Reshaping an antibody against ribosomal protein uL24

The target is uL24, a protein of the large bacterial ribosomal subunit. Its site is a surface of strands and neighboring loops, where small nonpolar side chains lie among acidic and basic ones.

Target sequence: MKIRVGDNVIVRTGKDRGKSGVVSKIYIAQEKVLVEGVNAKIKHVKGRDGVPGDRTEIFVPIHISNVSVVDPKSGKPTRVGYLVDAKGAKTRVAKKSGQAITKAAAAKKEAPKKEASKKEVKKIKA

Starting antibody Fv: VH: EVQLQQSGAELVRAGSSVKMSCKASGYTFTNFGMNWVKQRPGQGLEWIGYINPKYDLIKYNEKFKGKTTLTVDKSSSTAYMQLRSLTSEDSAVYFCARRPEGSNPFTLGYWGQGTTLTVSS VL: DIQMTQTTSSLSASLGDRVTISCRASQDIYKNLNWYQQKPDGTVSLLIYYASKLFSGVPSRFSGSGSGTDYSLTISNLEQEDIATYFCQQSLPPPATFGGGTKLEIK

Co-folded model of the target and the binder:
């Protein structure tokens, strides 16, 4: 599957045509992607028994045939190709520009320091 | 109501690091990503990056990638931005911002009040 | 990166006037264009997103239009509280980029 989490995509067809978003999840078996900012729906959860009701935005998955990856260099829709290096590793590229389509960085969790953790402190420089 | 409360002003020496915070309230923190924006007089506004706690997804403006680290603490509903190797060019007001419902992720619907950073030589 | 240009850096107008602020993108941005207001105290607020959608709580005297590379913000019936600097922003693809701003003053 050529589309990956973190890709910028634009909708090619339908009522959301021209809208853009970021791929948040991929459904390989259904050939769908969940795109933040596209195909939004409001989910209402009624309150009960002392729990307040809730209202949340969700994004309904969209079929990959209805989106295009955005070329990171030009900002235009692009088809995705591959460059294969000498080791056989594939890199996704925008076909027209040749620009690599890089993965998004994983979010890091903020971890509070419990106390002065003295792991292998910096030793070499004393 | 959606509120973003940023940490207080910072005065720091060149070469050091600073970590500023953006505490969210009035919504489920993990349902929305957080954007960060820099504003210097005369240079206008610059988008720094975006972090989405639900999908463990982060995007940086390439200009800031080596300068900044974006993190979140889901348990405290707080986003953080660390700036390292500070220079006078880093003196600015920094904003956090969340998208409104029905928008793309980089639309800045709700803004924090800003954190002023002053870097002294 | 996509460059956003606001050729008018400052603008003076009278109360009750209709004001139009222009913004041009260096390429088609598919209506991924937002407008922000920054008050003199530094407070920033969203006015318009997706070129023409009015954000919640924003007065209807604000409107946005445009497509392709050319966009505008219109303020009808200018009021004293509209003294501010107005920025356009292309929001997708990242990096999101801003115009240089248009400072609005009332005579």
């Amino acid at each position: 599957m050529k589309i990956r989490v973190g890709d910028n995509v634009i909708v090619r067809t339908g009522k959301d045509r021209g809208k853009s978003g970021v791929v948040s999840k991929i459904y390989i078996a259904q050939e769908k992607v969940l795109v933040e900012g596209v195909n939004a729906k409001i989910k209402h959860v009624k309150g009960r028994d002392g729990v307040p009701g809730d209202r949340t935005e969700i994004f309904v998955p969209i079929h990959i045939s209805n989106v295009s990856v955005v070329d990171p260099k030009s900002g235009k829709p692009t088809r995705v190709g591959y460059l294969v290096d000498a080791k056989g590793a594939k890199t996704r590229v925008a076909k027209k520009s040749g620009q690599a389509i890089t993965k998004a960085a994983a979010a890091k969790k903020e971890a509070p320091k419990k106390e002065a953790s003295k792991k292998e402190v910096k030793k070499i420089k004393a | 109501e959606v509120q973003l409360q940023q940490s207080g002003a910072e005065l720091v020496r060149a070469g050091s690091s600073v970590k500023m915070s953006c505490k969210a309230s009035g919504y489920t923190f993990t349902n929305f990503g957080m954007n960060w924006v820099k504003q210097r007089p005369g240079q206008g506004l610059e988008w720094i990056g975006y972090i989405n706690p639900k999908y463990d997804l982060i995007k940086y403006n390439e200009k800031f990638k080596g300068k900044t680290t974006l993190t979140v603490d889901k348990s405290s509903s707080t986003a953080y931005m660390q700036l390292r190797s500070l220079t006078s060019e880093d003196s600015a007001v920094y904003f956090c911002a969340r998208r409104p419902e029905g928008s793309n992720p980089f639309t800045l619907g709700y803004w924090g009040q800003g954190t002023t950073l002053t870097v002294s030589s | 990166d996509i460059q956003m240009t606001q050729t008018t850096s400052s603008l003076s107008a009278s109360l009750g006037d209709r004001v139009t602020i222009s913004c041009r993108a260096s390429q088609d941005i598919y209506k991924n264009l937002n407008w922000y207001q920054q008050k003199p105290d530094g407070t920033v607020s969203l006015l318009i997103y997706y070129a023409s959608k009015l954000f919640s709580g924003v007065p209807s005297r604000f409107s946005g239009s445009g497509s392709g590379t050319d966009y505008s913000l219109t303020i009808s019936n200018l009021e004293q509280e509209d003294i501010a600097t107005y920025f356009c922003q292309q929001s997708l693809p990242p990096p999101a980029t801003f115009g240089g701003g248009t400072k609005l003053e009332i005579k």

All structures and binding effects here are computed, not measured. Antibody residues are marked VH or VL and numbered sequentially along each chain; unmarked residues are the target's. Each step modifies the current lead, initially the starting antibody.

Step 1. What follows from swapping VH phenylalanine 32 to arginine, VH asparagine 52 to tyrosine and VL proline 94 to phenylalanine together?

Prediction: The combination is computed to be favorable and becomes the current lead. VH Arg32, in CDR-H1, forms a salt bridge with Glu57, which phenylalanine only grazes. VH Tyr52, in CDR-H2, trades a hydrogen bond to Glu36 for packing against Ser24 and Glu36. VL Phe94, in CDR-L3, keeps contact with Asn8 and reaches Val22. The antibody also shifts, and no single swap can be credited.

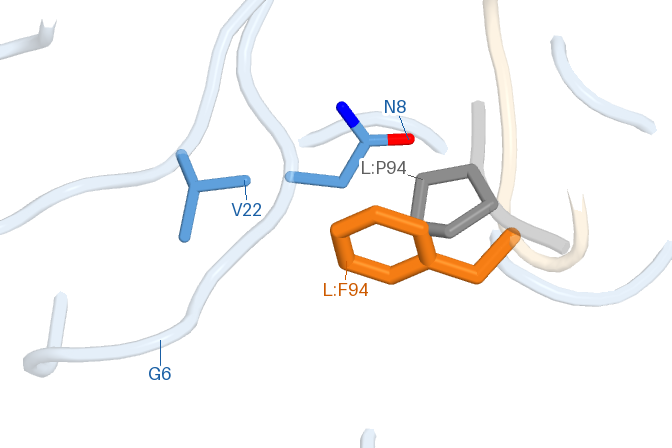
VL proline 94 (gray) to phenylalanine (orange), with target Gly6, Asn8 and Val22 in blue. Only one of the repeated predictions is pictured each time, with dashes for its possible hydrogen bonds; the text follows the consensus of the predictions, so the two can differ.

Step 2. What does VH proline 105 to serine do in CDR-H3?

Prediction: The modelled interaction gets stronger, and the swap is kept. Proline rests against Gly21 and Glu36, whereas serine hydrogen-bonds to the Glu36 side chain and the backbones of Val22 and Glu36. Its small hydroxyl probably satisfies polar groups that proline cannot.

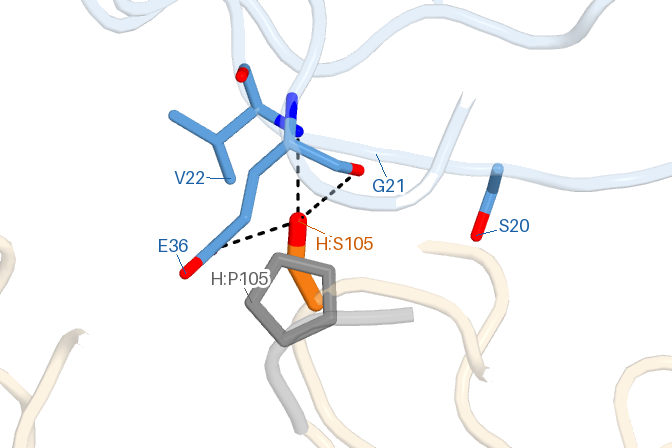
VH proline 105 to serine, with target Gly21, Val22 and Glu36.

Step 3. How does VH glutamate 101 to tyrosine fare in the same loop?

Prediction: Predicted affinity decreases, so glutamate stays. Glutamate lies against Glu57 despite their shared charge. Tyrosine touches Ile42, Arg55, Thr56 and Glu57 and hydrogen-bonds to the backbones of Arg55 and Thr56. These added contacts do not explain the loss.

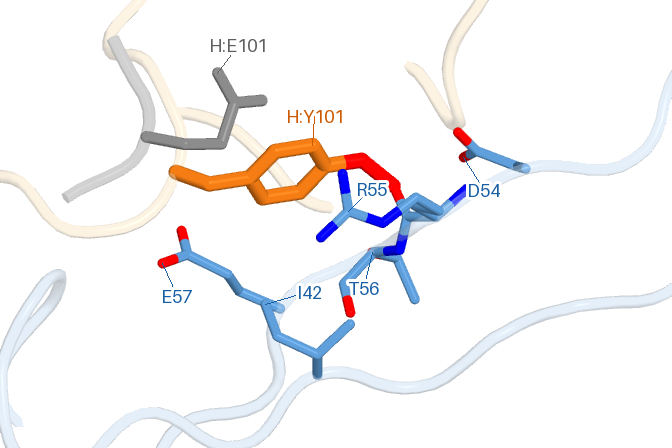
VH glutamate 101 to tyrosine, with target Ile42, Arg55, Thr56 and Glu57.

Step 4. What about VH glutamate 101 to asparagine?

Prediction: Predicted affinity is about the same, and the current lead stands. Asparagine removes the charge, keeps contact with Glu57 and hydrogen-bonds to the Arg55 backbone. Neither neutral replacement helps, suggesting that repulsion here costs little.

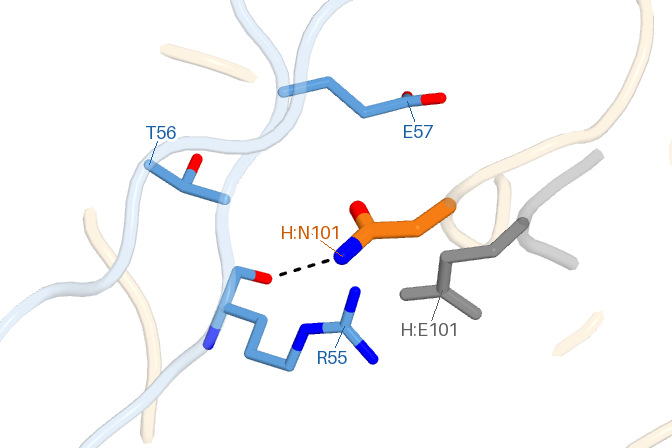
VH glutamate 101 to asparagine, with target Arg55, Thr56 and Glu57.

Step 5. What comes of VH aspartate 56 to valine in CDR-H2?

Prediction: The antibody is far less likely to bind, by the model, and the swap is dropped. Aspartate has no persistent target contact in the current lead. Valine meets Ala107, but the antibody moves and VL loses hydrogen bonds to Ser20 and Gly75. That rearrangement may outweigh the new nonpolar contact.

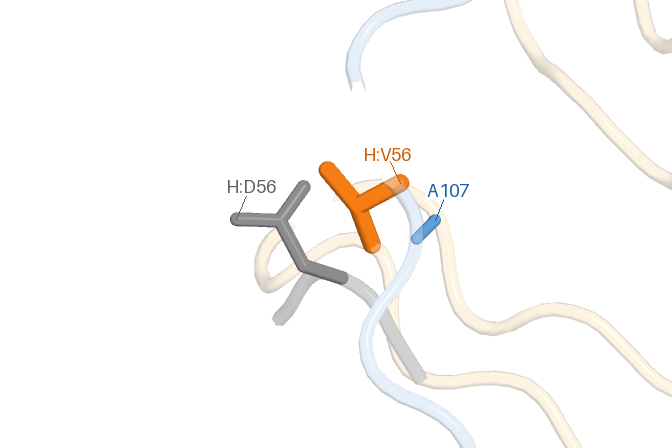
VH aspartate 56 to valine, with target Ala107.

Step 6. What happens on returning VH arginine 32 to phenylalanine?

Prediction: The modelled interaction is essentially unchanged, and arginine remains. Phenylalanine gives up the Glu57 salt bridge and only brushes Glu36 and Glu57, while VH Arg99 gains a possibly compensating bridge to Glu36. VH Arg32 thus appears dispensable in this setting.

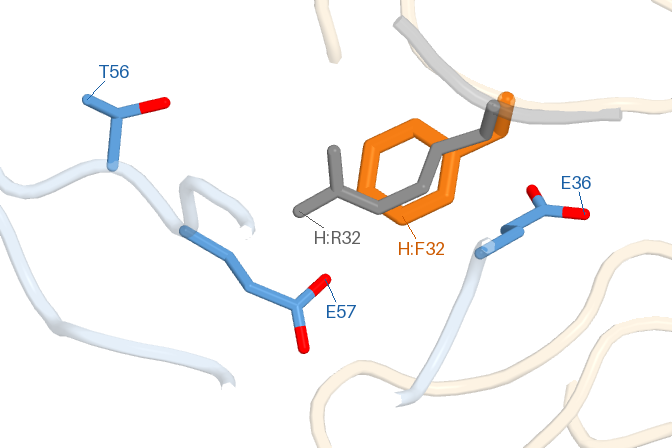
VH arginine 32 to phenylalanine, with target Glu36, Thr56 and Glu57.

Step 7. How does CDR-H3 respond to VH serine 103 to threonine?

Prediction: The swap is computed to be unfavorable and is set aside. Serine skims Gly37, and threonine skims both Gly37 and Glu57. The antibody shifts, perhaps because the branched side chain alters the loop, but such faint contacts give no clear cause.

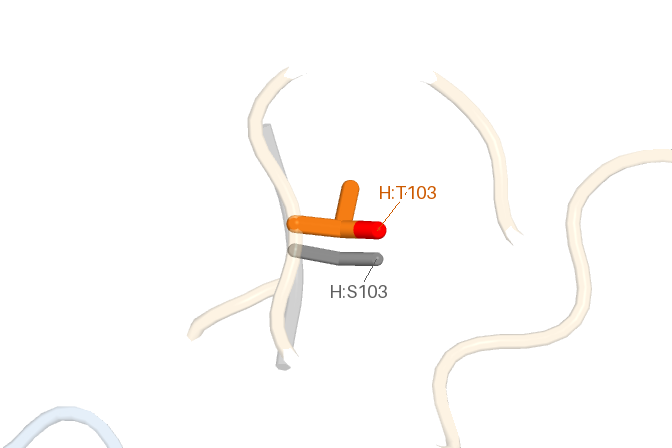
VH serine 103 to threonine, with no target residue near enough to draw.

Step 8. What is the effect of VH leucine 57 to tyrosine in CDR-H2?

Prediction: Predicted affinity is much lower, so leucine stays. Leucine lightly touches Val5, Gly6, Val22 and Val23. With tyrosine the complex cannot be modelled reliably, so crowding by the ring is only a guess.

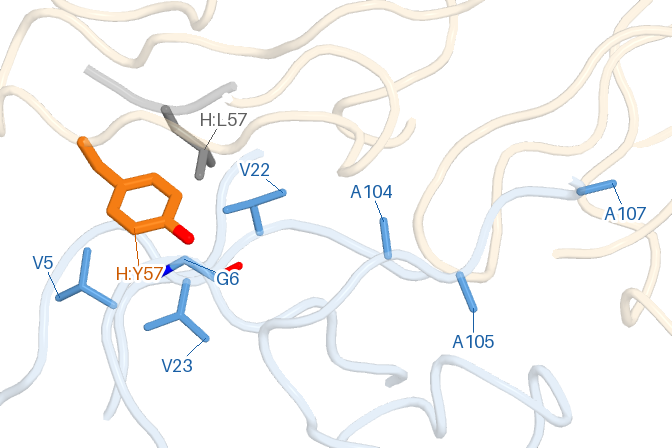
VH leucine 57 to tyrosine, with target Val5, Gly6, Val22 and Val23.

Step 9. What results from combining VH serine 103 to lysine, VL tyrosine 50 to phenylalanine and VL leucine 92 to methionine?

Prediction: The modelled interaction gets weaker, and none is kept. VH Lys103, like serine, hardly reaches the target. VL Phe50, in CDR-L2, lacks the hydroxyl and loses a hydrogen bond to the Arg17 backbone, along with contact to Lys19. VL Met92, in CDR-L3, adds packing against Ser20 and Val70 but loses a backbone hydrogen bond to Ser20. Their separate effects are unresolved.

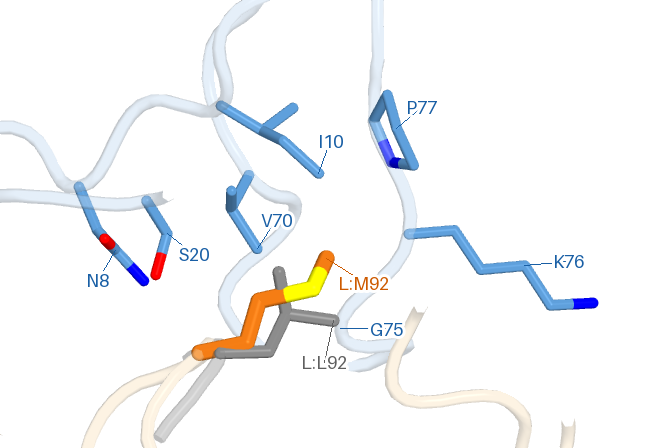
VL leucine 92 to methionine, with target Asn8, Ile10, Ser20 and Val70.

Step 10. What does VH tyrosine 55 to arginine do in CDR-H2?

Prediction: Predicted affinity decreases sharply, and tyrosine is retained. Tyrosine lies against Ser24, Lys25 and Leu34. Arginine keeps the first two contacts, loses Leu34 and puts a positive charge beside Lys25. Repulsion and lost nonpolar packing probably both contribute.

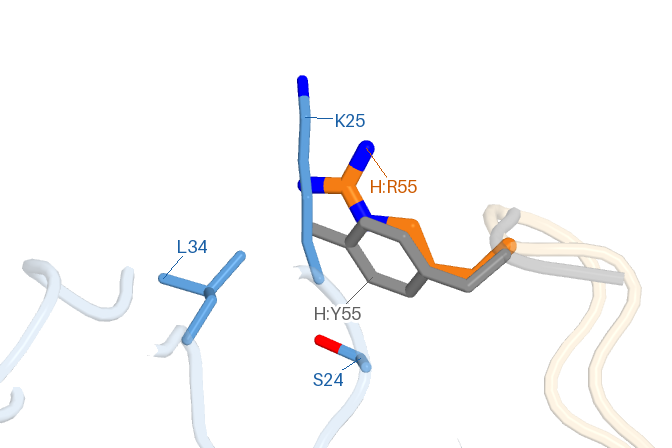
VH tyrosine 55 to arginine, with target Ser24, Lys25 and Leu34.

Step 11. How does VH leucine 57 to tryptophan fare?

Prediction: This swap is computed to be strongly unfavorable and is discarded. No trustworthy arrangement emerges to compare with leucine's light contacts around Val5 and Val22. Together with the tyrosine result, this suggests too little room for a large aromatic group.

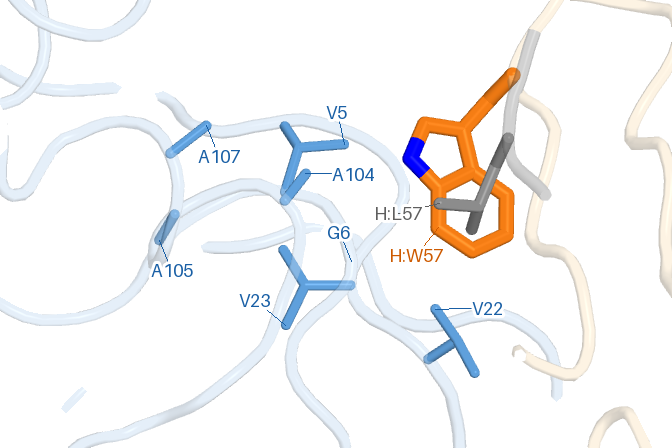
VH leucine 57 to tryptophan, with target Val5, Gly6, Val22 and Val23.

Step 12. What about VH isoleucine 51 to tryptophan, also in CDR-H2?

Prediction: By the model, the antibody is about as likely to bind, so isoleucine stays. Neither residue holds a lasting contact with the target, which may be why the bulk is tolerated.

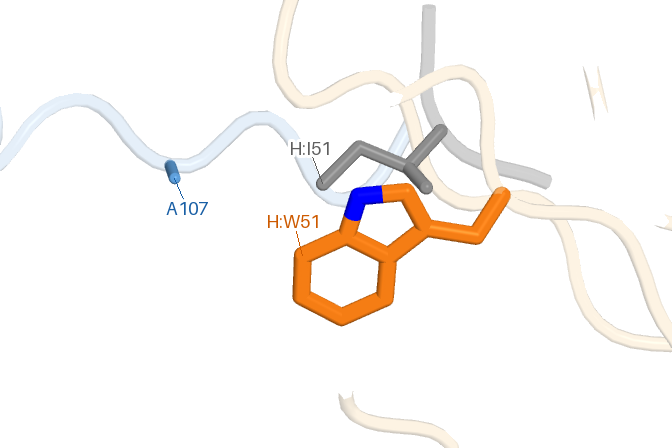
VH isoleucine 51 to tryptophan, with target Ala107.

Step 13. What follows from VL leucine 92 to phenylalanine?

Prediction: Predicted affinity increases, making this the current lead. Leucine touches Ile10 and makes backbone hydrogen bonds to Asn8 and Ser20. Phenylalanine instead spreads across Asn8, Val9, Ile10, Ser20 and Val70. The antibody shifts and VL loses further hydrogen bonds, while VH Asn104 gains one to Ser20. Covering this partly hydrophobic patch with a ring plausibly repays the losses.

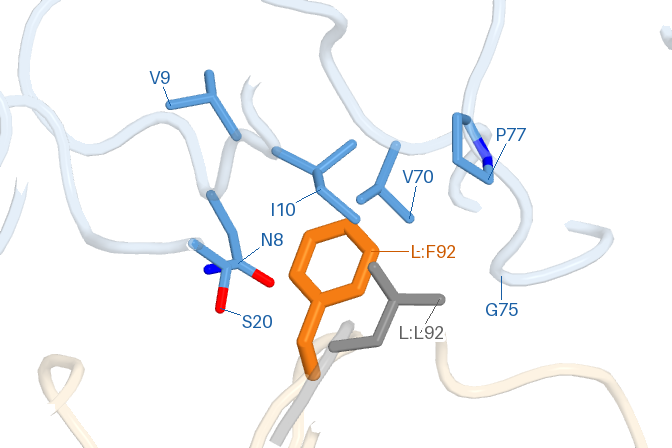
VL leucine 92 to phenylalanine, with target Asn8, Val9, Ile10, Ser20 and Val70.

Step 14. What does VH phenylalanine 106 to histidine do in CDR-H3?

Prediction: The modelled interaction gets much weaker, so phenylalanine stays. Phenylalanine presses against Val22, which histidine scarcely reaches, and neighboring VH Ser105 loses its hydrogen bond to the Val22 backbone. A smaller, more polar ring seems poorly suited to this valine.

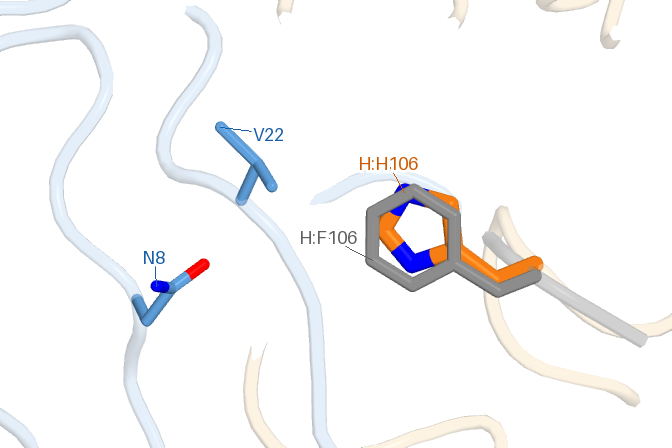
VH phenylalanine 106 to histidine, with target Asn8 and Val22.

The best design comes from step 13 and carries VH Arg32, VH Tyr52, VH Ser105, VL Phe92 and VL Phe94. Its predicted affinity is much higher than the starting antibody's, with moderate confidence in the modelled interface.

Final design: VH: EVQLQQSGAELVRAGSSVKMSCKASGYTFTNRGMNWVKQRPGQGLEWIGYIYPKYDLIKYNEKFKGKTTLTVDKSSSTAYMQLRSLTSEDSAVYFCARRPEGSNSFTLGYWGQGTTLTVSS VL: DIQMTQTTSSLSASLGDRVTISCRASQDIYKNLNWYQQKPDGTVSLLIYYASKLFSGVPSRFSGSGSGTDYSLTISNLEQEDIATYFCQQSFPFPATFGGGTKLEIK

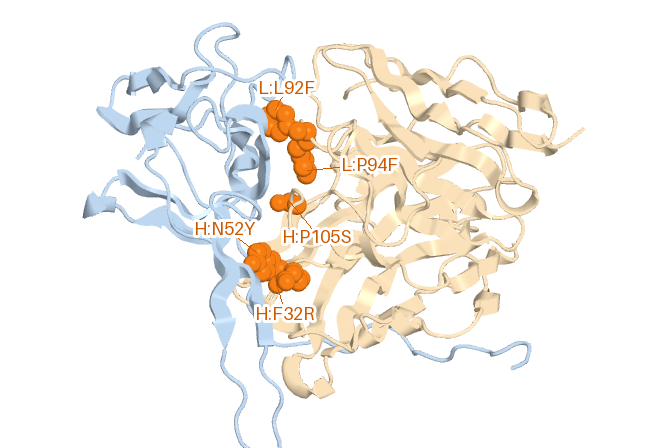
The final complex, with the target pale blue, the antibody pale orange and the changed side chains as orange spheres.

For this target, the predictions favor a small hydrogen-bonding side chain at VH 105, facing Glu36 and the Val22 backbone, supported by aromatic packing: VH Phe106 on Val22, VH Tyr55 by Ser24 and Lys25, and VL Phe92 over Ile10 and Val70. VH Tyr52 and VL Phe94 fit this pattern, though neither is tested alone.

The predictions disfavor large rings at VH 57, arginine at VH 55, valine at VH 56 and histidine at VH 106, and less severely tyrosine at VH 101 and threonine at VH 103. Added contacts alone do not guarantee higher predicted affinity.